The nanobody covered a face of the Immunity protein 63 domain-containing protein from Streptomycetaceae that was built mostly of β-strands. On this surface, hydrophobic side chains lay among glutamates and arginines.

Target sequence: MALEVSPELREILREPFGGGEGNPGFSFREIEFIIADRKLLLVGVAKISYQGSDETWRIPLSFEEEDYRAALASSPRPALEWFAMVVRENVIEWWHTRRLEPNMPFPARRLA

Starting nanobody: EVQLVESGGGLVQAGGSLRLSCVASGIYDEDSYMAWYRQPPGNERDWVATIPGVTTIYADSVKGRFTVSRDNAKNTLYLQMNSLEPEDTATYYCWDLDRLIWGQGTLVTVSS

Predicted starting complex, target first:
Amino acid sequence: MALEVSPELREILREPFGGGEGNPGFSFREIEFIIADRKLLLVGVAKISYQGSDETWRIPLSFEEEDYRAALASSPRPALEWFAMVVRENVIEWWHTRRLEPNMPFPARRLA
Amino acid sequence: EVQLVESGGGLVQAGGSLRLSCVASGIYDEDSYMAWYRQPPGNERDWVATIPGVTTIYADSVKGRFTVSRDNAKNTLYLQMNSLEPEDTATYYCWDLDRLIWGQGTLVTVSS
Repeated sequence: MALEVSPELREILREPFGGGEGNPGFSFREIEFIIADRKLLLVGVAKISYQGSDETWRIPLSFEEEDYRAALASSPRPALEWFAMVVRENVIEWWHTRRLEPNMPFPARRLA
Repeated sequence: EVQLVESGGGLVQAGGSLRLSCVASGIYDEDSYMAWYRQPPGNERDWVATIPGVTTIYADSVKGRFTVSRDNAKNTLYLQMNSLEPEDTATYYCWDLDRLIWGQGTLVTVSS
């Protein structure tokens, strides 16, 4: 049984996000999607720009099947956009806390 | 500049075994994010296994047959492939997500 993440989701997520007052700007340089053991592991390498400073981080997120079903190859565009919003909200929330969040299977790592 | 070099590919009979190596020119630690991918002839690259931290995650098609190990002292990632099938025929690549680099690949051909 081969489940695949929609290729369109990667393109949606490549759009920069954040950058409003109080938030850094984010852009993914790379995103790896792995479905295994009924979970989606999403690992992004993101450039984070805040107050004239740039950092690069590897940020992992894990989603259960009830959530990642929206990201599958068969999903319509609005479901993909909803899932992308969830991903972005989780990344932003992580930035503000800088702690291991419940849906992070291992810590984020600063790469640069 | 870090480079990855795969080796150990070749021609093997169905049911046989091979061990692939991926040697990096840089320093790895146990938190480095590495993966094996393969590209069957005429197809896109498929994920094989990922090592996030200390736990390895495998694609369903190789689980129980392939084993990944890491020797950080030698900057080497291994893929032990057992019970090979003709469907395992592919160019195998190692992938370093932290540095966004691919190796050159090593060809594995499994004959009936």

All structures and outcomes were computed rather than measured, each effect coming from a comparison of predicted interfaces. Numbering is sequential along each chain, not by an antibody scheme, and residues belong to the binder unless assigned to the target. Each mutant was compared with the parent sequence, the best design up to that point.

## Mutant 1

With glutamate in place of Asp31 and phenylalanine in place of Asp98, predicted affinity was far lower. Asp31 had made backbone hydrogen bonds to target Arg58 and Arg109, and Asp98 had formed salt bridges with both. No reliable complex emerged, perhaps because phenylalanine could not balance those charges, although the edits were not separated.

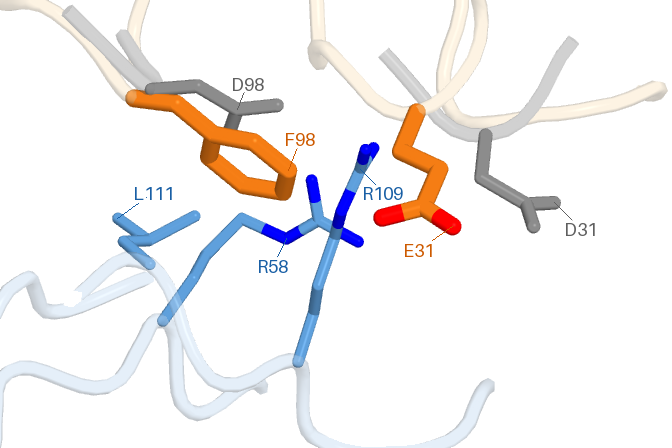
Glu31 and Phe98 are overlaid on the parent's pose by target Arg58, Arg109 and Leu111, with old side chains gray, new ones orange and target residues blue. Each close-up shows one of several predicted models, with close polar atoms joined by dashes; the text counts only contacts that most of the models share.

## Mutant 2

Tryptophan in place of Tyr33, with isoleucine in place of Leu97, ranked far worse. Tyr33 had hydrogen-bonded to target Glu32, and both original residues had rested against target Val43 and Arg58. The model could not place the mutant with confidence; a larger ring or altered branching may have fitted poorly.

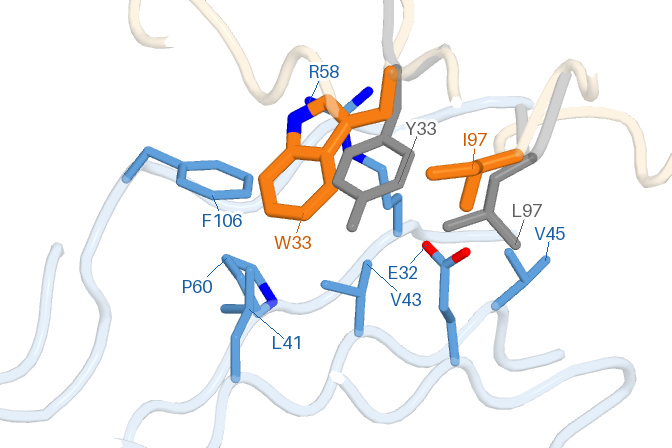
Trp33 and Ile97 are overlaid on the parent's pose near target Glu32, Val43, Val45 and Arg58.

## Mutant 3

The calculation strongly disfavored valine in place of Tyr33 together with glutamate in place of Pro52. Both original rings had touched target Phe106. The mutant's position was uncertain, but shortening one side chain and charging the other plausibly spoiled this nonpolar contact.

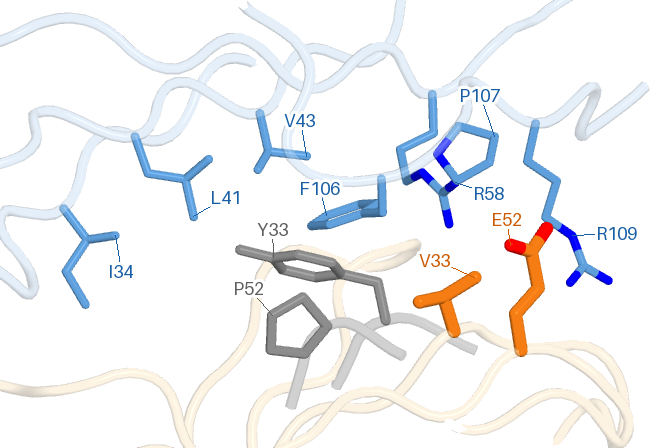
Val33 and Glu52 appear with target Val43, Arg58 and Phe106.

## Mutant 4

Isoleucine in place of Leu100 increased predicted affinity. Either isomer lay against target Arg29 and Glu30 from this CDR3 position. Elsewhere, Asp31 gained packing against target Arg109 and Leu97 against target Glu32, while Asp98 lost its salt bridge to target Arg109. Branching nearer the backbone may have settled the loop differently. Ile100 entered the parent sequence.

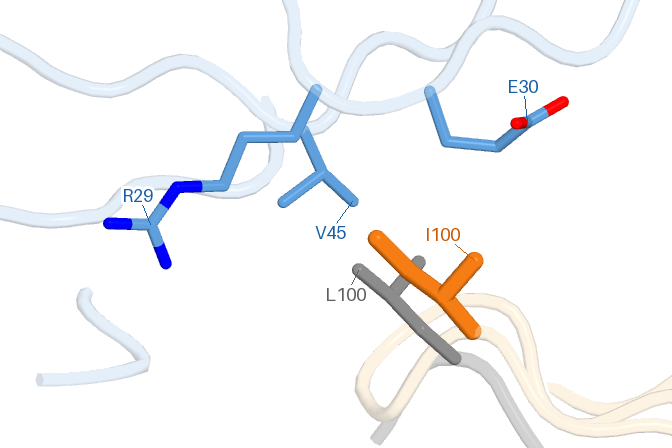
Ile100 is shown with target Arg29, Glu30 and Val45.

## Mutant 5

A mutant with leucine in place of Tyr33 and serine in place of Tyr58 was much less likely to bind, by the model. No dependable arrangement was found. The binder's Tyr58 had only grazed target Ala36, whereas Tyr33 had supplied ring packing and a hydrogen bond that leucine could not reproduce. Either edit could have contributed.

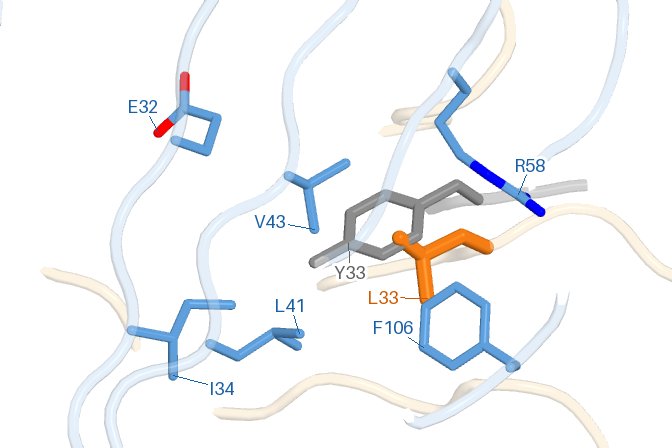
Leu33 is drawn with target Glu32, Val43, Arg58 and Phe106.

## Mutant 6

Predicted affinity decreased sharply with asparagine in place of Leu97 and valine in place of Ile100. Leu97 had covered target Val43 and Val45, and Ile100 had met target Arg29 and Glu30. A polar amide and a shorter side chain probably packed less well, though the model gave no trustworthy geometry.

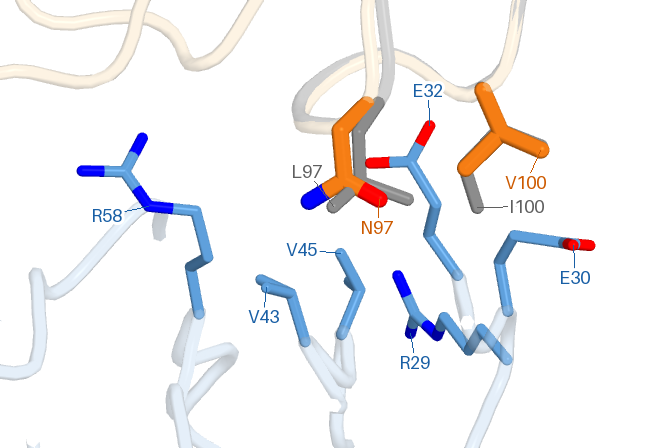
Asn97 and Val100 are superimposed on the parent's pose by target Arg29, Glu30, Val43 and Val45.

## Mutant 7

Glutamate in place of Asp31, alone, left predicted affinity essentially unchanged and was not kept. The hydrogen bonds to target Arg58 and Arg109 persisted, as might be expected of bonds involving backbone. This pointed to Phe98 as the likelier cause of the first mutant's decline.

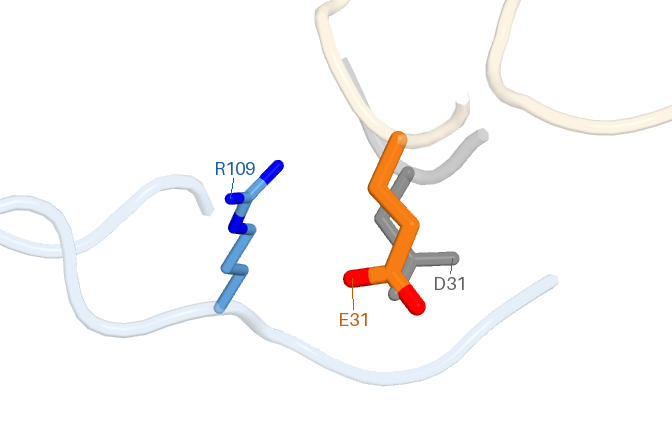
Glu31 appears beside target Arg109.

## Mutant 8

Asparagine in place of Leu97, paired with tyrosine in place of Asp98, ranked far worse. The binding mode became uncertain. The pair removed both the hydrophobic side chain covering the target valines and the carboxylate paired with target Arg58, and either loss might have sufficed.

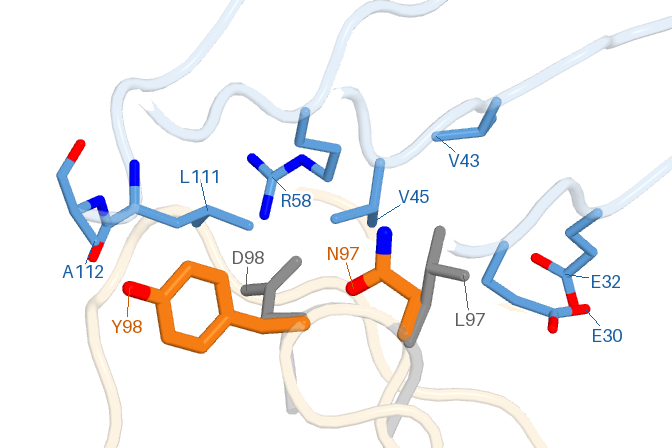
Asn97 and Tyr98 are laid onto the parent's pose near target Val43, Val45, Arg58 and Leu111.

## Mutant 9

The calculation favored isoleucine in place of Tyr28 together with leucine in place of Ile57. Position 28 had no lasting target contact before or after. Ile57 had brushed target Ala36 and Leu41, and Leu57 brushed only the latter. These contacts did not explain the gain. Both edits were carried forward.

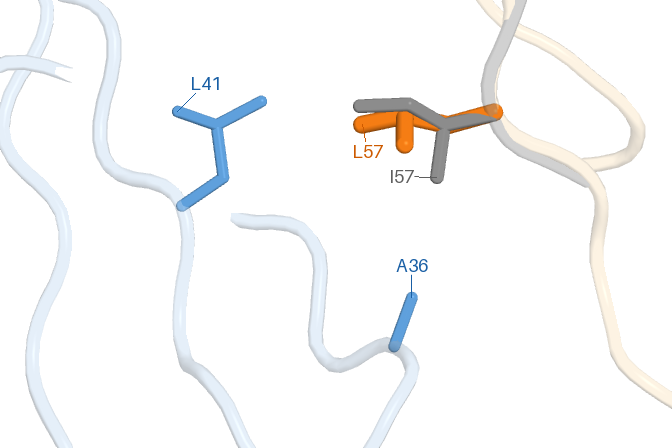
Leu57 is shown with target Ala36 and Leu41.

## Mutant 10

With glycine in place of Tyr33 and serine in place of Thr50, predicted affinity fell steeply. Glycine removed the side chain that had reached target Glu32 and Phe106, while serine trimmed a methyl group from a residue touching target Ile34. Lost packing may explain why no convincing complex formed.

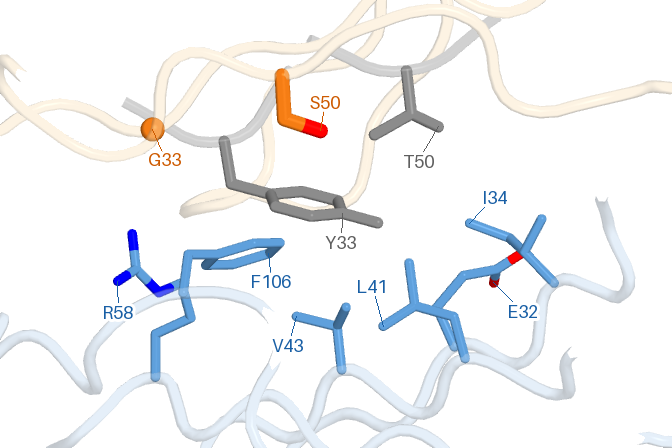
Gly33 and Ser50 appear with target Glu32, Ile34 and Phe106.

## Mutant 11

Lysine in place of Trp95 and tyrosine in place of Leu97 made binding much less likely, by the model. Trp95 had leaned on target Glu30 and hydrogen-bonded to target Glu32; lysine formed salt bridges with both. However, Tyr97 kept only the target Glu32 contact, and Asp31, Tyr33 and Asp98 each lost packing. The new charge pairs apparently could not compensate for a poorer fit.

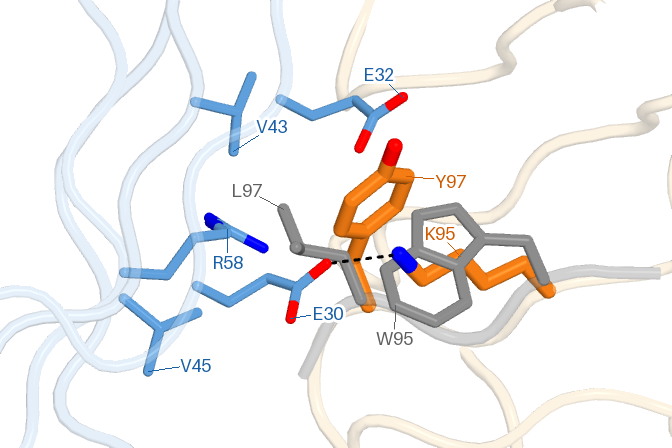
Lys95 and Tyr97 are drawn with target Glu30, Glu32, Val43 and Val45.

## Mutant 12

Tyrosine in place of Trp95 ranked far worse. It hydrogen-bonded to target Glu30, but gave up the packing there and the bond to target Glu32. The indole seemed to offer a broad surface and a well-placed donor that the smaller ring could not match.

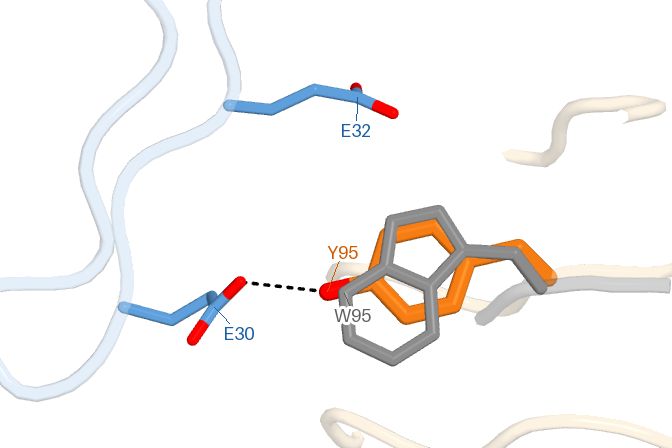
Tyr95 is shown by target Glu30 and Glu32.

## Mutant 13

Predicted affinity was far lower with lysine in place of Leu97, and the nanobody could not be positioned reliably. Leucine had contacted target Glu30, Glu32, Val43, Val45 and Arg58. Despite the nearby glutamates, a positive charge was probably costly against the valines and beside the arginine.

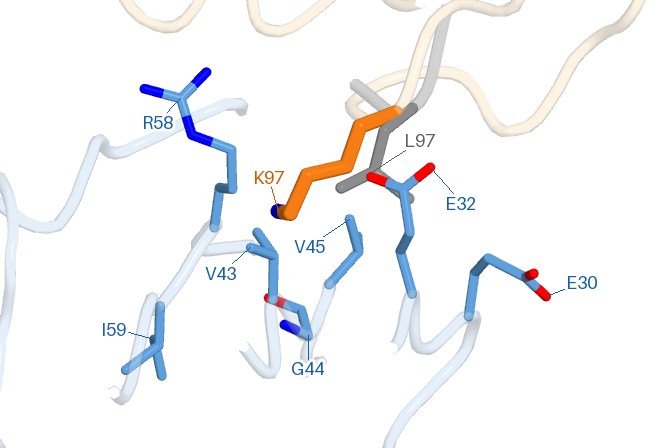
Lys97 is overlaid on the parent's pose among target Glu30, Glu32, Val43, Val45 and Arg58.

## Mutant 14

Phenylalanine in place of Tyr33, with leucine in place of Ile100, was strongly disfavored by the calculation. Lacking a hydroxyl, Phe33 lost both hydrogen bond and packing with target Glu32, though it kept its other neighbors and added target Leu41. Leu100 missed target Arg29, and Asp98 lost packing against target Arg58. Because an earlier gain was also reversed, the hydroxyl could not take all the blame.

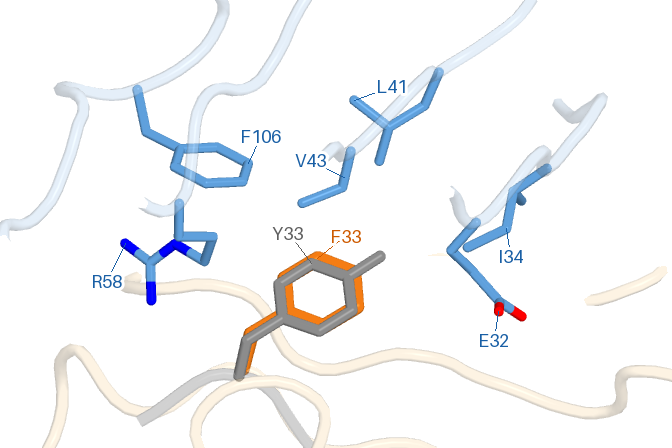
Phe33 appears with target Glu32, Leu41, Val43 and Phe106.

## Mutant 15

Glutamate in place of Asp31 and tyrosine in place of Ser32 decreased predicted affinity. Glu31 preserved the old contacts, and Tyr32, like serine, only skimmed target Arg58 and Arg109, but Asp29 lost its salt bridge to the latter. Since Glu31 alone had been neutral in an earlier parent sequence, the bulky tyrosine probably disturbed CDR1.

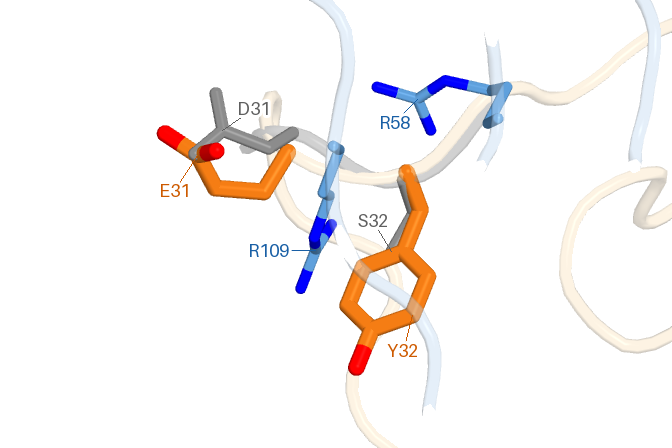
Glu31 and Tyr32 are drawn near target Arg58 and Arg109.

## Mutant 16

The mutant with alanine in place of Ser32 and glutamine in place of Asp98 ranked far worse. Its placement was unresolved. Ser32 had made only glancing contact, whereas Asp98 had touched target Leu111 and paired with target Arg58. Loss of the negative charge was a plausible cause, though not an isolated one.

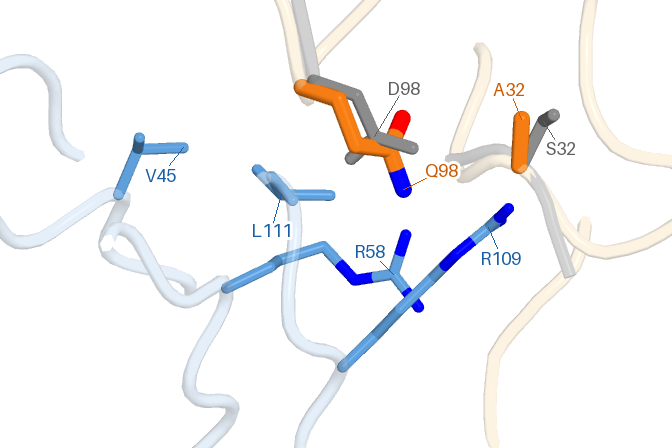
Ala32 and Gln98 are superimposed on the parent's pose by target Arg58, Arg109 and Leu111.

## Mutant 17

With glycine in place of Ser32 and valine in place of Pro52, predicted affinity was higher. Gly32 remained at the fringe of target Arg58 and Arg109, and Val52 retained the contact with target Phe106. Asp29 gained packing against target Arg109, while Thr50 lost its contact with target Ile34. Either edit may have let the loops adjust by freeing the backbone. Both were kept.

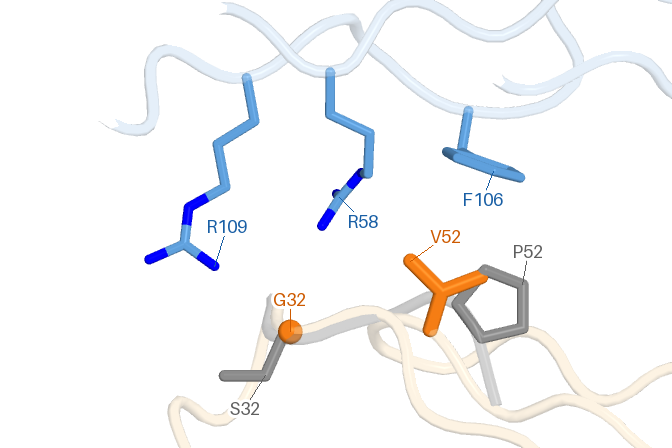
Gly32 and Val52 appear with target Arg58, Phe106 and Arg109.

## What the predictions favored

The best design was mutant 17, which carried Ile28, Gly32, Val52, Leu57 and Ile100. It ranked far better than the starting nanobody, and its interface was predicted with confidence.

Final sequence: EVQLVESGGGLVQAGGSLRLSCVASGIIDEDGYMAWYRQPPGNERDWVATIVGVTTLYADSVKGRFTVSRDNAKNTLYLQMNSLEPEDTATYYCWDLDRIIWGQGTLVTVSS

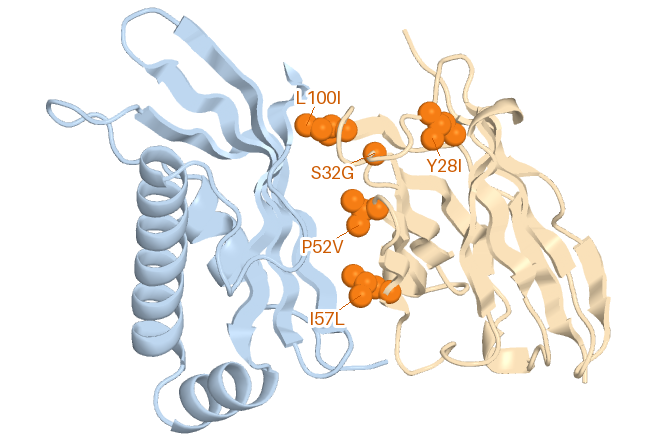
The whole complex shows the target in pale blue, the binder in pale orange and side chains changed from the start as orange spheres.

The predictions favored a core of Tyr33 and Trp95, aromatic residues able to hydrogen-bond to target Glu32, with hydrophobic Leu97 over target Val43 and Val45. Acidic side chains at 29 and 98 complemented the target arginines, and position 31 accepted either acid. Framework residues Tyr37, Trp47 and Lys63 met target Glu32, Ile34 and Asp37, respectively, but were never varied.

Predicted gains lay around this core: isoleucine at 100, isoleucine at 28 paired with leucine at 57, and glycine at 32 paired with valine at 52. The calculations argued against a smaller ring at 95, a positive charge at 97 and probably bulk at 32. They also disfavored every mutant that replaced Tyr33 or removed the charge of Asp98, although those edits always came with another.